# Varying an antibody Fv against a YCII-related protein

The target was the YCII-related domain-containing protein from Chitinophaga terrae.

Target sequence: MGPVDYNSLHHAMVFFERLKENDKRREAFYSCLEQRGKVCLRGNAQNNACEFILFFVSDHSELWELIEQDPGIQSGYCRLTDAYPVLLTATRQTASPSAIK

Starting Fv, numbered sequentially along each chain: VH: DVQLQESGPSLVKPSQTLSLTCSVTGDSITSDFWSWIRKFPGNRLEYMGFVTSGGMVNYNPSLKSRISITRDTSKNQYYLDLNSVTTEDTATYYCANYNLEYWGQGTLVTVSA VL: DIVLTQSPATLSVTPGNSVSLSCRASQSVSQLLHWYQQKSHESPRLLIKYADTLESGIPSRFSGSGSGTDFTLSINSVETEDFGMYFCQQRKRMPRTFGGGTKLEIK

Predicted complex (target, then binder):
Amino acid sequence: MGPVDYNSLHHAMVFFERLKENDKRREAFYSCLEQRGKVCLRGNAQNNACEFILFFVSDHSELWELIEQDPGIQSGYCRLTDAYPVLLTATRQTASPSAIK
Amino acid sequence: DVQLQESGPSLVKPSQTLSLTCSVTGDSITSDFWSWIRKFPGNRLEYMGFVTSGGMVNYNPSLKSRISITRDTSKNQYYLDLNSVTTEDTATYYCANYNLEYWGQGTLVTVSA
Amino acid sequence: DIVLTQSPATLSVTPGNSVSLSCRASQSVSQLLHWYQQKSHESPRLLIKYADTLESGIPSRFSGSGSGTDFTLSINSVETEDFGMYFCQQRKRMPRTFGGGTKLEIK
């Protein structure tokens, strides 16, 4: 274990099941978090049934406090399915996505 | 529908570990996150903590050094261990899902010499 | 920790009358406040989510209002099955906390 403390400066990957279409409130919420540096990326499975969000938070309590404010959670339009603290590994890309197929 | 049932001893001696089991039926425990809550004499409720589907935990800071929440997906059960109990830990213990929509019936645990 | 203060501690009412129960937070919880009912010998039951959203299966005589620090649970035309304890819970800050409860009893 290096000097990095898991309780400080965290990346967390959180997964959601989509039950209903997102609305404008949820998109605005995540756009705001991206601008504030709290969300690093968002993605969806191609069938739109699964969403994943990479959070950047100072501790575990911040993570759960942000998730509780998610309009999709509040409205029942999505449901938490998984959450993991993650360590990011930088990699050097050697090929374009189209070349990989 | 999802059903939860607490089980474990009703009497625990001071300084011992209080250990409870929550059995979940009607859904897999991997499809939700799971909580423990307790109600003290006098009707005061305390949220103790939860465990995620991936095994990540979040505990009430007042209990952090003494509490452990774990799970066994093969048995569809999750567990509470509370170490070094005192008479102040006498309460009715409830298991519930993350959003506190489904609750077990509660089990009274008395801590007494 | 966010402290939730419920008042009154006990509320006596004749069935058919309407009541309001108060929950006040020590700091803003936005609308991240839920209401629970607990009858004698039963587990808590979720009534209201996010200050004002009625949980599926809960009678429409229940309603909630408020935002920030002041919240109200209203019961129109109390029925005999409504007597018991009522708790508010905030979910804005960790740890999640509950109010001390209001006991609704027959007058």
């Amino acid at each position: 274990m290096g000097p990095v403390d898991y309780n400080s400066l965290h990346h967390a990957m959180v997964f959601f099941e989509r039950l209903k279409e997102n609305d404008k409130r949820r998109e605005a919420f995540y756009s705001c978090l991206e601008q504030r540096g709290k969300v690093c990326l968002r993605g969806n499975a191609q069938n739109n049934a699964c969403e994943f969000i990479l959070f950047f938070v100072s501790d575990h309590s911040e993570l759960w406090e942000l998730i509780e404010q998610d309009p999709g959670i509040q409205s029942g339009y999505c449901r938490l399915t998984d959450a993991y603290p993650v360590l990011l590994t930088a990699t050097r890309q050697t090929a374009s996505p189209s070349a990989i197929k | 529908d999802v059903q939860l049932q607490e089980s474990g001893p009703s009497l625990v001696k001071p300084s011992q570990t209080l250990s409870l089991t929550c059995s979940v039926t009607g859904d897999s425990i991997t499809s939700d996150f799971w909580s423990w809550i307790r109600k003290f004499p006098g009707n005061r409720l305390e949220y103790m903590g939860f465990v995620t589907s991936g095994g990540m935990v979040n505990y009430n800071p007042s209990l952090k050094s003494r509490i452990s929440i774990t799970r066994d997906t093969s048995k569809n059960q999750y567990y509470l261990d509370l170490n070094s109990v005192t008479t102040e830990d006498t309460a009715t213990y409830y298991c519930a899902n993350y959003n506190l929509e489904y609750w077990g019936q509660g089990t009274l645990v008395t801590v007494s010499a | 920790d966010i402290v939730l203060t419920q008042s009154p501690a006990t509320l006596s009412v004749t069935p058919g009358n309407s009541v309001s129960l108060s929950c006040r937070a020590s700091q803003s919880v936005s609308q991240l406040l839920h209401w629970y009912q607990q009858k004698s010998h039963e587990s808590p039951r979720l009534l209201i989510k996010y200050a004002d959203t009625l949980e599926s299966g809960i009678p429409s005589r229940f309603s909630g209002s408020g935002s920030g620090t002041d919240f109200t649970l209203s019961i129109n035309s109390v029925e005999t099955e409504d007597f018991g304890m009522y708790f508010c819970q905030q979910r804005k800050r960790m740890p999640r906390t509950f109010g001390g409860g209001t006991k609704l009893e027959i007058k």

Nothing was measured in the laboratory; all structures and effects on binding were computed predictions.

## 1. VH F50Y

VH F50 lay against target W64 in the starting design, the first baseline. F50Y added a hydroxyl to its ring. The predicted effect was much weaker binding, and the change was dropped. The variant could not be placed reliably on the target, so no contacts explained the loss.

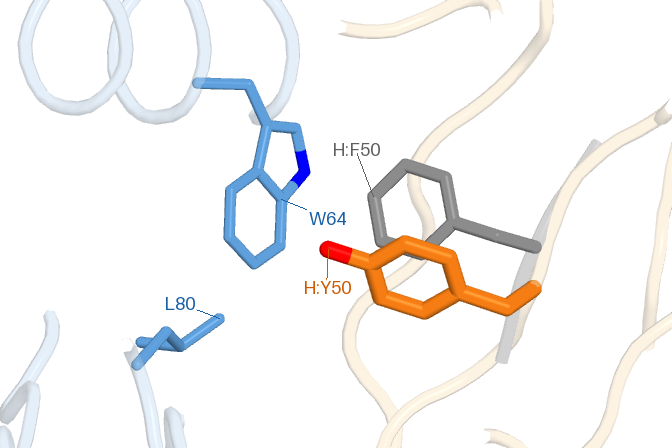
VH F50Y near target W64 and L80, with the old side chain gray, the new one orange and target residues blue. Each close-up shows one of several predicted models, with close polar atoms joined by dashes; the description keeps to bonds found in a majority of the models.

## 2. VL Y50D

VL Y50, in CDR-L2, rested on target Q74, and Y50D replaced its ring with a short acid. The predicted outcome was a large loss of binding, and the baseline stood. The aspartate found no steady partner, and the Fv shifted. Two backbone hydrogen bonds appeared elsewhere, but VH F33 left target W64 and VH Y98 left target E68 and L80. The tyrosine may have helped orient the whole Fv.

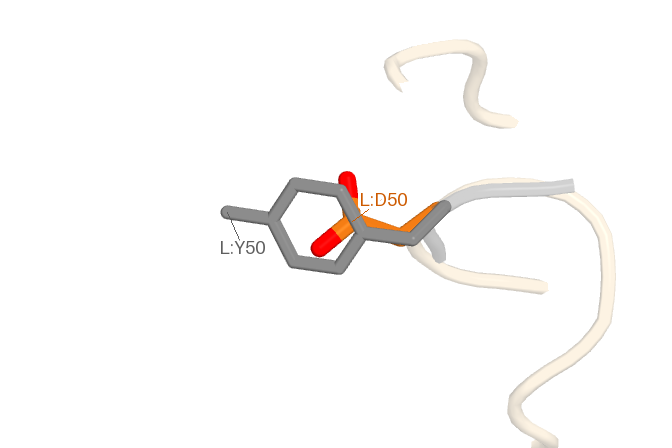
VL Y50D, with the old binder laid onto the new pose and no target residue close enough to draw.

## 3. VH F50V

VH F50V exchanged the ring beside target W64 for a small, branched side chain. Predicted binding moved sharply downward, so phenylalanine stayed. Valine still touched W64, and VH M56 gained target L63. Since tyrosine had also fared badly, the site probably suited a large, wholly nonpolar ring.

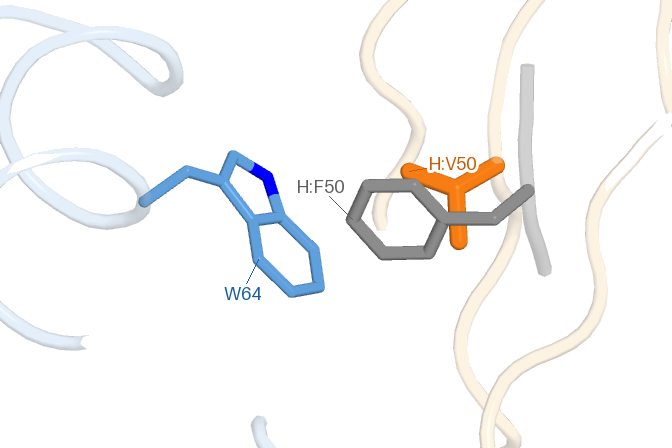
VH F50V beside target W64.

## 4. VH N58R

VH N58, in CDR-H2, also leaned on target W64. N58R made it long and positively charged. Affinity was expected to decrease greatly, and the variant was set aside. Arginine kept W64 and formed a salt bridge with target E68, but VH F33 lost W64 and VH Y98 lost target E68 and L80. The new charge pair apparently came at the expense of existing contacts.

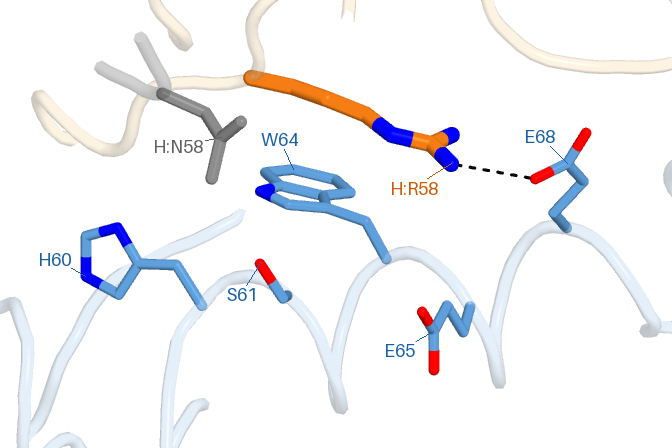
VH N58R among target H60, S61, W64, E65 and E68.

## 5. VH S53Y

VH S53, in CDR-H2, hydrogen-bonded to target D82 and the backbone of target T81. S53Y introduced a bulky ring. Binding was predicted to be neither stronger nor weaker, and serine remained. Tyrosine gave up both bonds and lay against D82, while VH M56 reached target L63. The added packing may have offset the missing bonds.

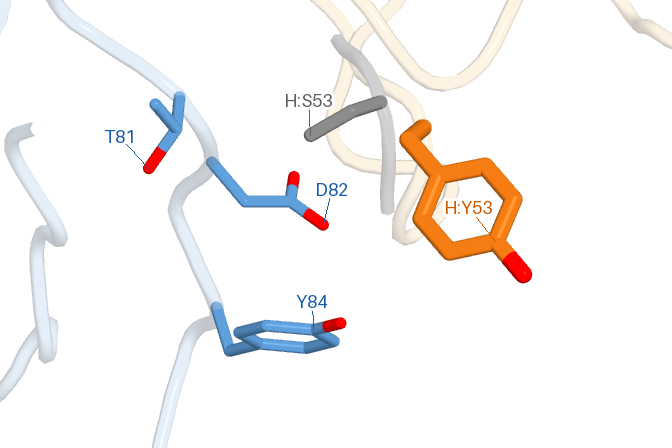
VH S53Y near target T81, D82 and Y84.

## 6. VH G54Y

VH G54 only grazed target Y84, and G54Y gave it an aromatic side chain. The modelled outcome was essentially unchanged binding, so the baseline held. Tyrosine contacted target D82 and Y84, while VL R91 lost its packing against target E68. Gain and loss plausibly cancelled.

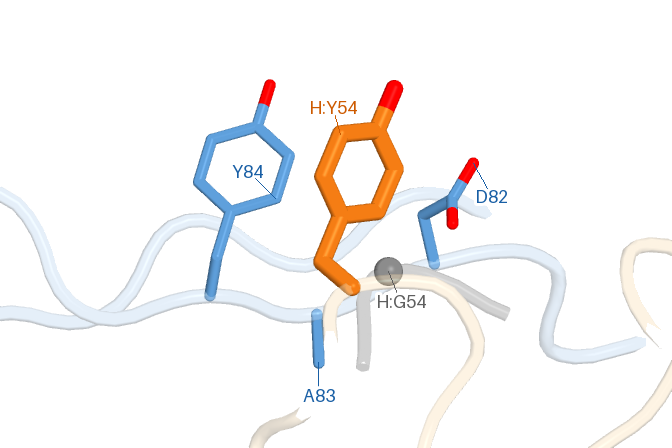
VH G54Y beside target D82, A83 and Y84.

## 7. VH M56S

VH M56, in CDR-H2, nestled among target H60, W64, A83 and P85. M56S made it short and polar. The direction of predicted binding was downward, and methionine was retained. Serine merely brushed target A83, Y84 and P85. It probably lacked the nonpolar reach to span the target's helix and strand.

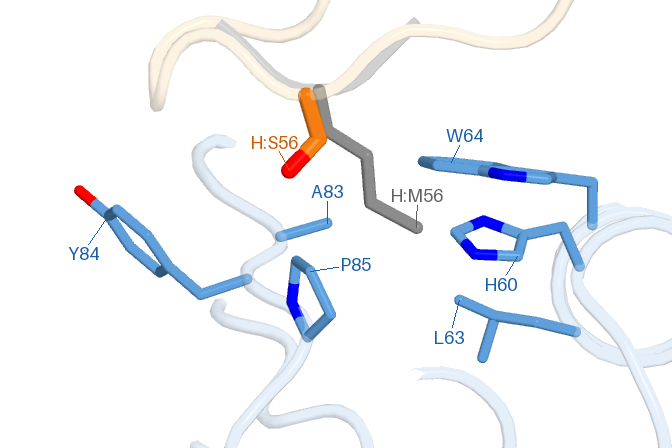
VH M56S among target H60, W64, A83, Y84 and P85.

## 8. VL R93H

VL R93, in CDR-L3, lay along target E65 and formed a salt bridge with it. With R93H, affinity was expected to decrease, and the change was discarded. Histidine scarcely reached E65, although VH M56 picked up target L63. Being shorter and mostly uncharged at neutral pH, histidine presumably could not replace the charge pair.

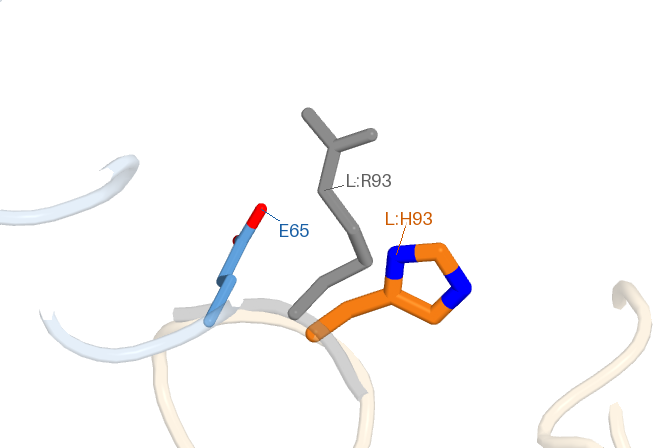
VL R93H beside target E65.

## 9. VH G54S

VH G54S put a small hydroxyl side chain on the glycine that skimmed target Y84. The predicted effect was stronger binding, and this variant became the baseline. The serine's backbone hydrogen-bonded to target D82, while its side chain bonded to the backbone of target A83 and touched Y84. Given tyrosine's neutral result, well-placed hydrogen bonds seemed to matter more here than bulk.

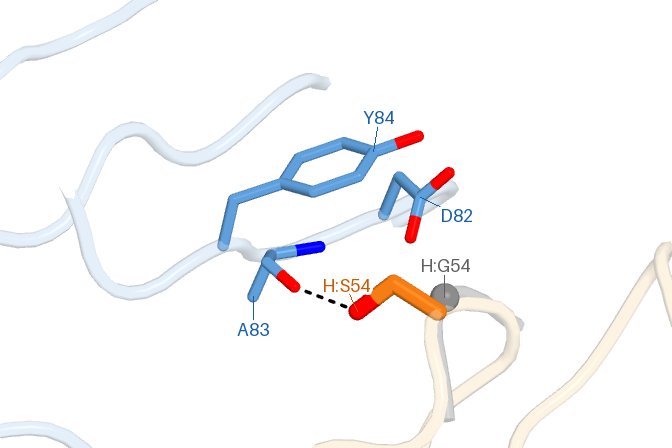
VH G54S with target D82, A83 and Y84.

## 10. VH S53P

VH S53P replaced the serine bonded to target D82 and the T81 backbone with proline. The computed outcome was an improvement in binding, and the change joined G54S in the baseline. Proline rested against D82 without those bonds, but VH T52 and S54 each gained a hydrogen bond to D82. Meanwhile, VH T52 and M56 lost contact with target W64. Proline restricts the backbone, and may have held the loop in a shape that aimed its neighbours' hydroxyls at the acid.

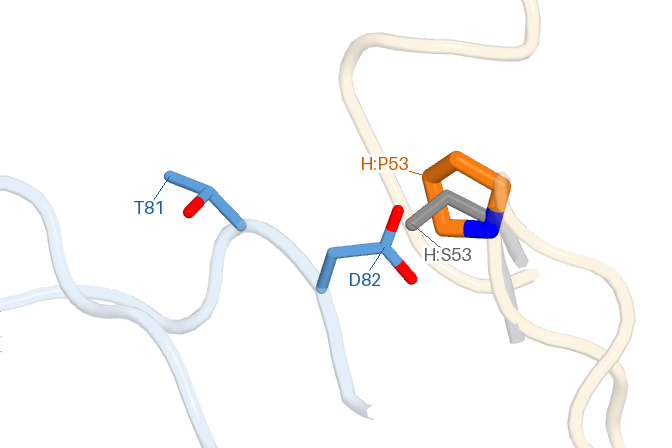
VH S53P near target T81 and D82.

## 11. VH T52V

VH T52 now hydrogen-bonded to target D82, and T52V swapped its hydroxyl for a methyl group. Predicted binding moved in neither direction, and threonine stayed. Valine touched target W64 instead, suggesting an even trade between polar and nonpolar contact.

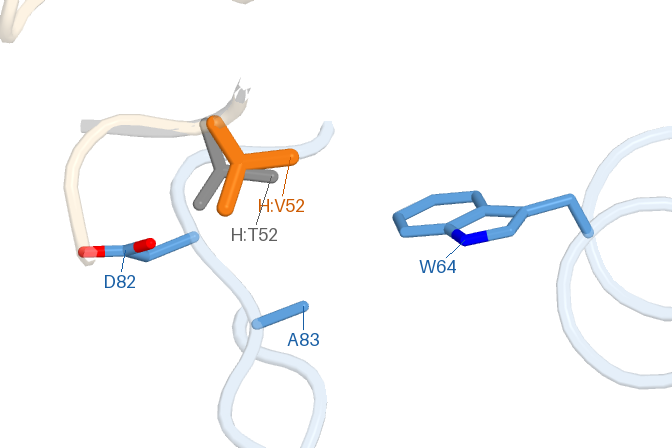
VH T52V with target W64, D82 and A83.

## 12. VH N58Y

VH N58Y placed an aromatic ring where asparagine met target W64. Affinity was expected to increase, and the change was carried forward. Tyrosine kept that contact, VH M56 regained W64, and VH V57 reached target Y6. Unlike arginine, a neutral ring could apparently complement the tryptophan without upsetting nearby contacts.

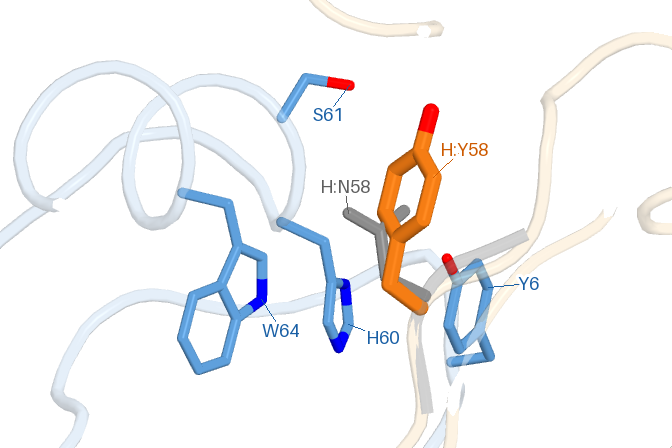
VH N58Y near target Y6, H60, S61 and W64.

## 13. VH F33N

VH F33, in CDR-H1, covered target W64, L80, T81 and D82. F33N substituted a small amide. The modelled effect was weaker binding, and the baseline was kept. Asparagine touched only L80 and hydrogen-bonded to its backbone, which probably did not repay the loss of the ring's broad coverage.

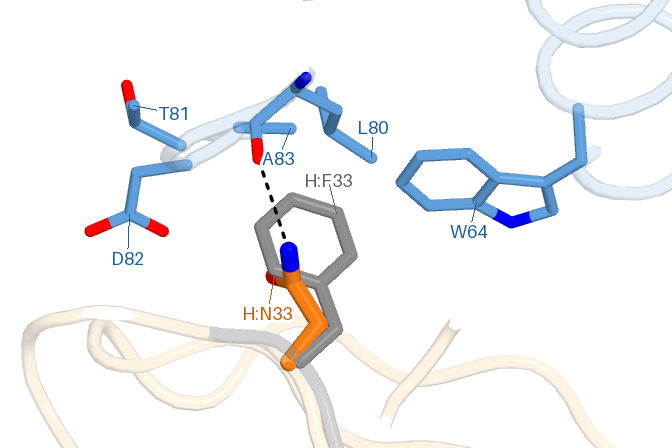
VH F33N among target W64, L80, T81, D82 and A83.

## 14. VH T52V

VH T52V again removed the hydroxyl bonded to target D82, this time with VH Y58 present. The predicted outcome was no appreciable change in binding, and threonine remained. Valine contacted target W64 and A83, while VH M56 lost W64. Packing seemed to have been redistributed with little net gain.

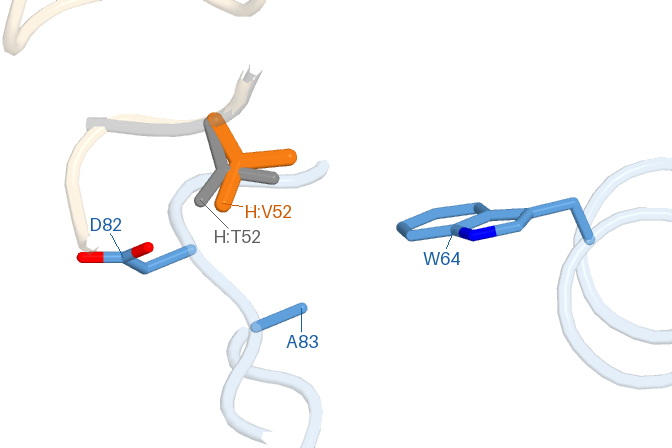
VH T52V beside target W64, D82 and A83.

## 15. VH S54W

VH S54 hydrogen-bonded to target D82 and A83 and touched target Y84. S54W replaced it with the largest side chain. Predicted binding went steeply downward, and serine was retained. Tryptophan kept the backbone bond to D82 and lay against target Y84 and P85, but both side-chain hydrogen bonds vanished. As with tyrosine here, aromatic surface appeared a poor substitute for serine's hydroxyl.

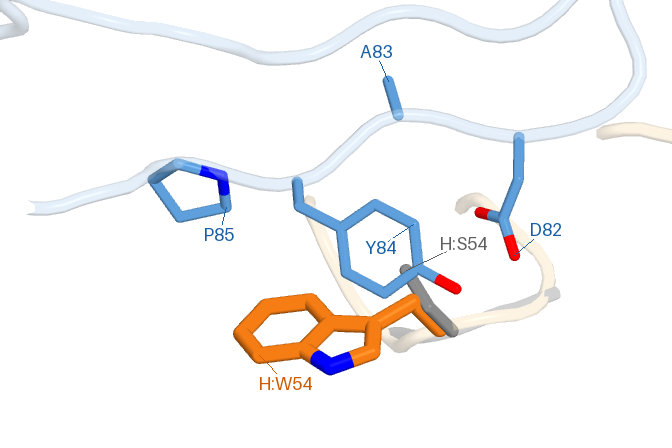
VH S54W near target D82, A83, Y84 and P85.

## The final design and the target's preferences

The best design combined VH S53P, G54S and N58Y, and was predicted to bind far better than the start, with a confidently modelled interface.

Final sequence: VH: DVQLQESGPSLVKPSQTLSLTCSVTGDSITSDFWSWIRKFPGNRLEYMGFVTPSGMVYYNPSLKSRISITRDTSKNQYYLDLNSVTTEDTATYYCANYNLEYWGQGTLVTVSA VL: DIVLTQSPATLSVTPGNSVSLSCRASQSVSQLLHWYQQKSHESPRLLIKYADTLESGIPSRFSGSGSGTDFTLSINSVETEDFGMYFCQQRKRMPRTFGGGTKLEIK

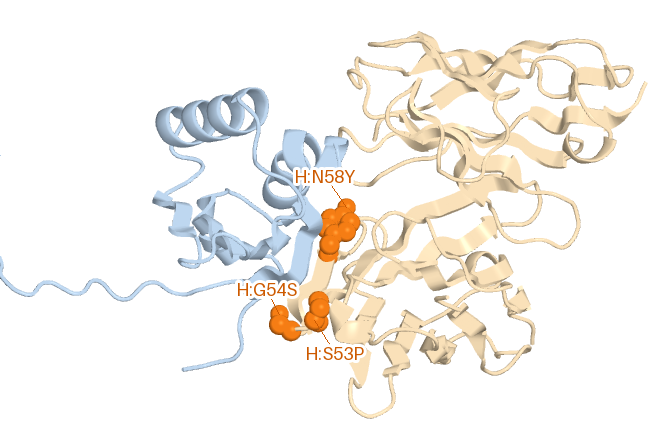
The final complex, with the target pale blue, the binder pale orange and side chains that differ from the start as orange spheres.

The predictions favored aromatic and nonpolar side chains around target W64: phenylalanine at VH 33 and 50, methionine at VH 56 and tyrosine at VH 58. Along the target strand from D82 to Y84, they favored proline at VH 53 beside a small hydrogen-bonding serine at VH 54. VH 52 accepted either threonine or valine.

In VL, they favored Y50 against target Q74 and R93 against target E65. VL R91 and R96 formed salt bridges with target E68, and VL M94 contacted target S61, W64 and E65, though these positions were never varied.

The predictions argued against shrinking VH F33, F50 or M56, adding a hydroxyl to VH F50, or placing tryptophan at VH 54, arginine at VH 58, aspartate at VL 50 or histidine at VL 93.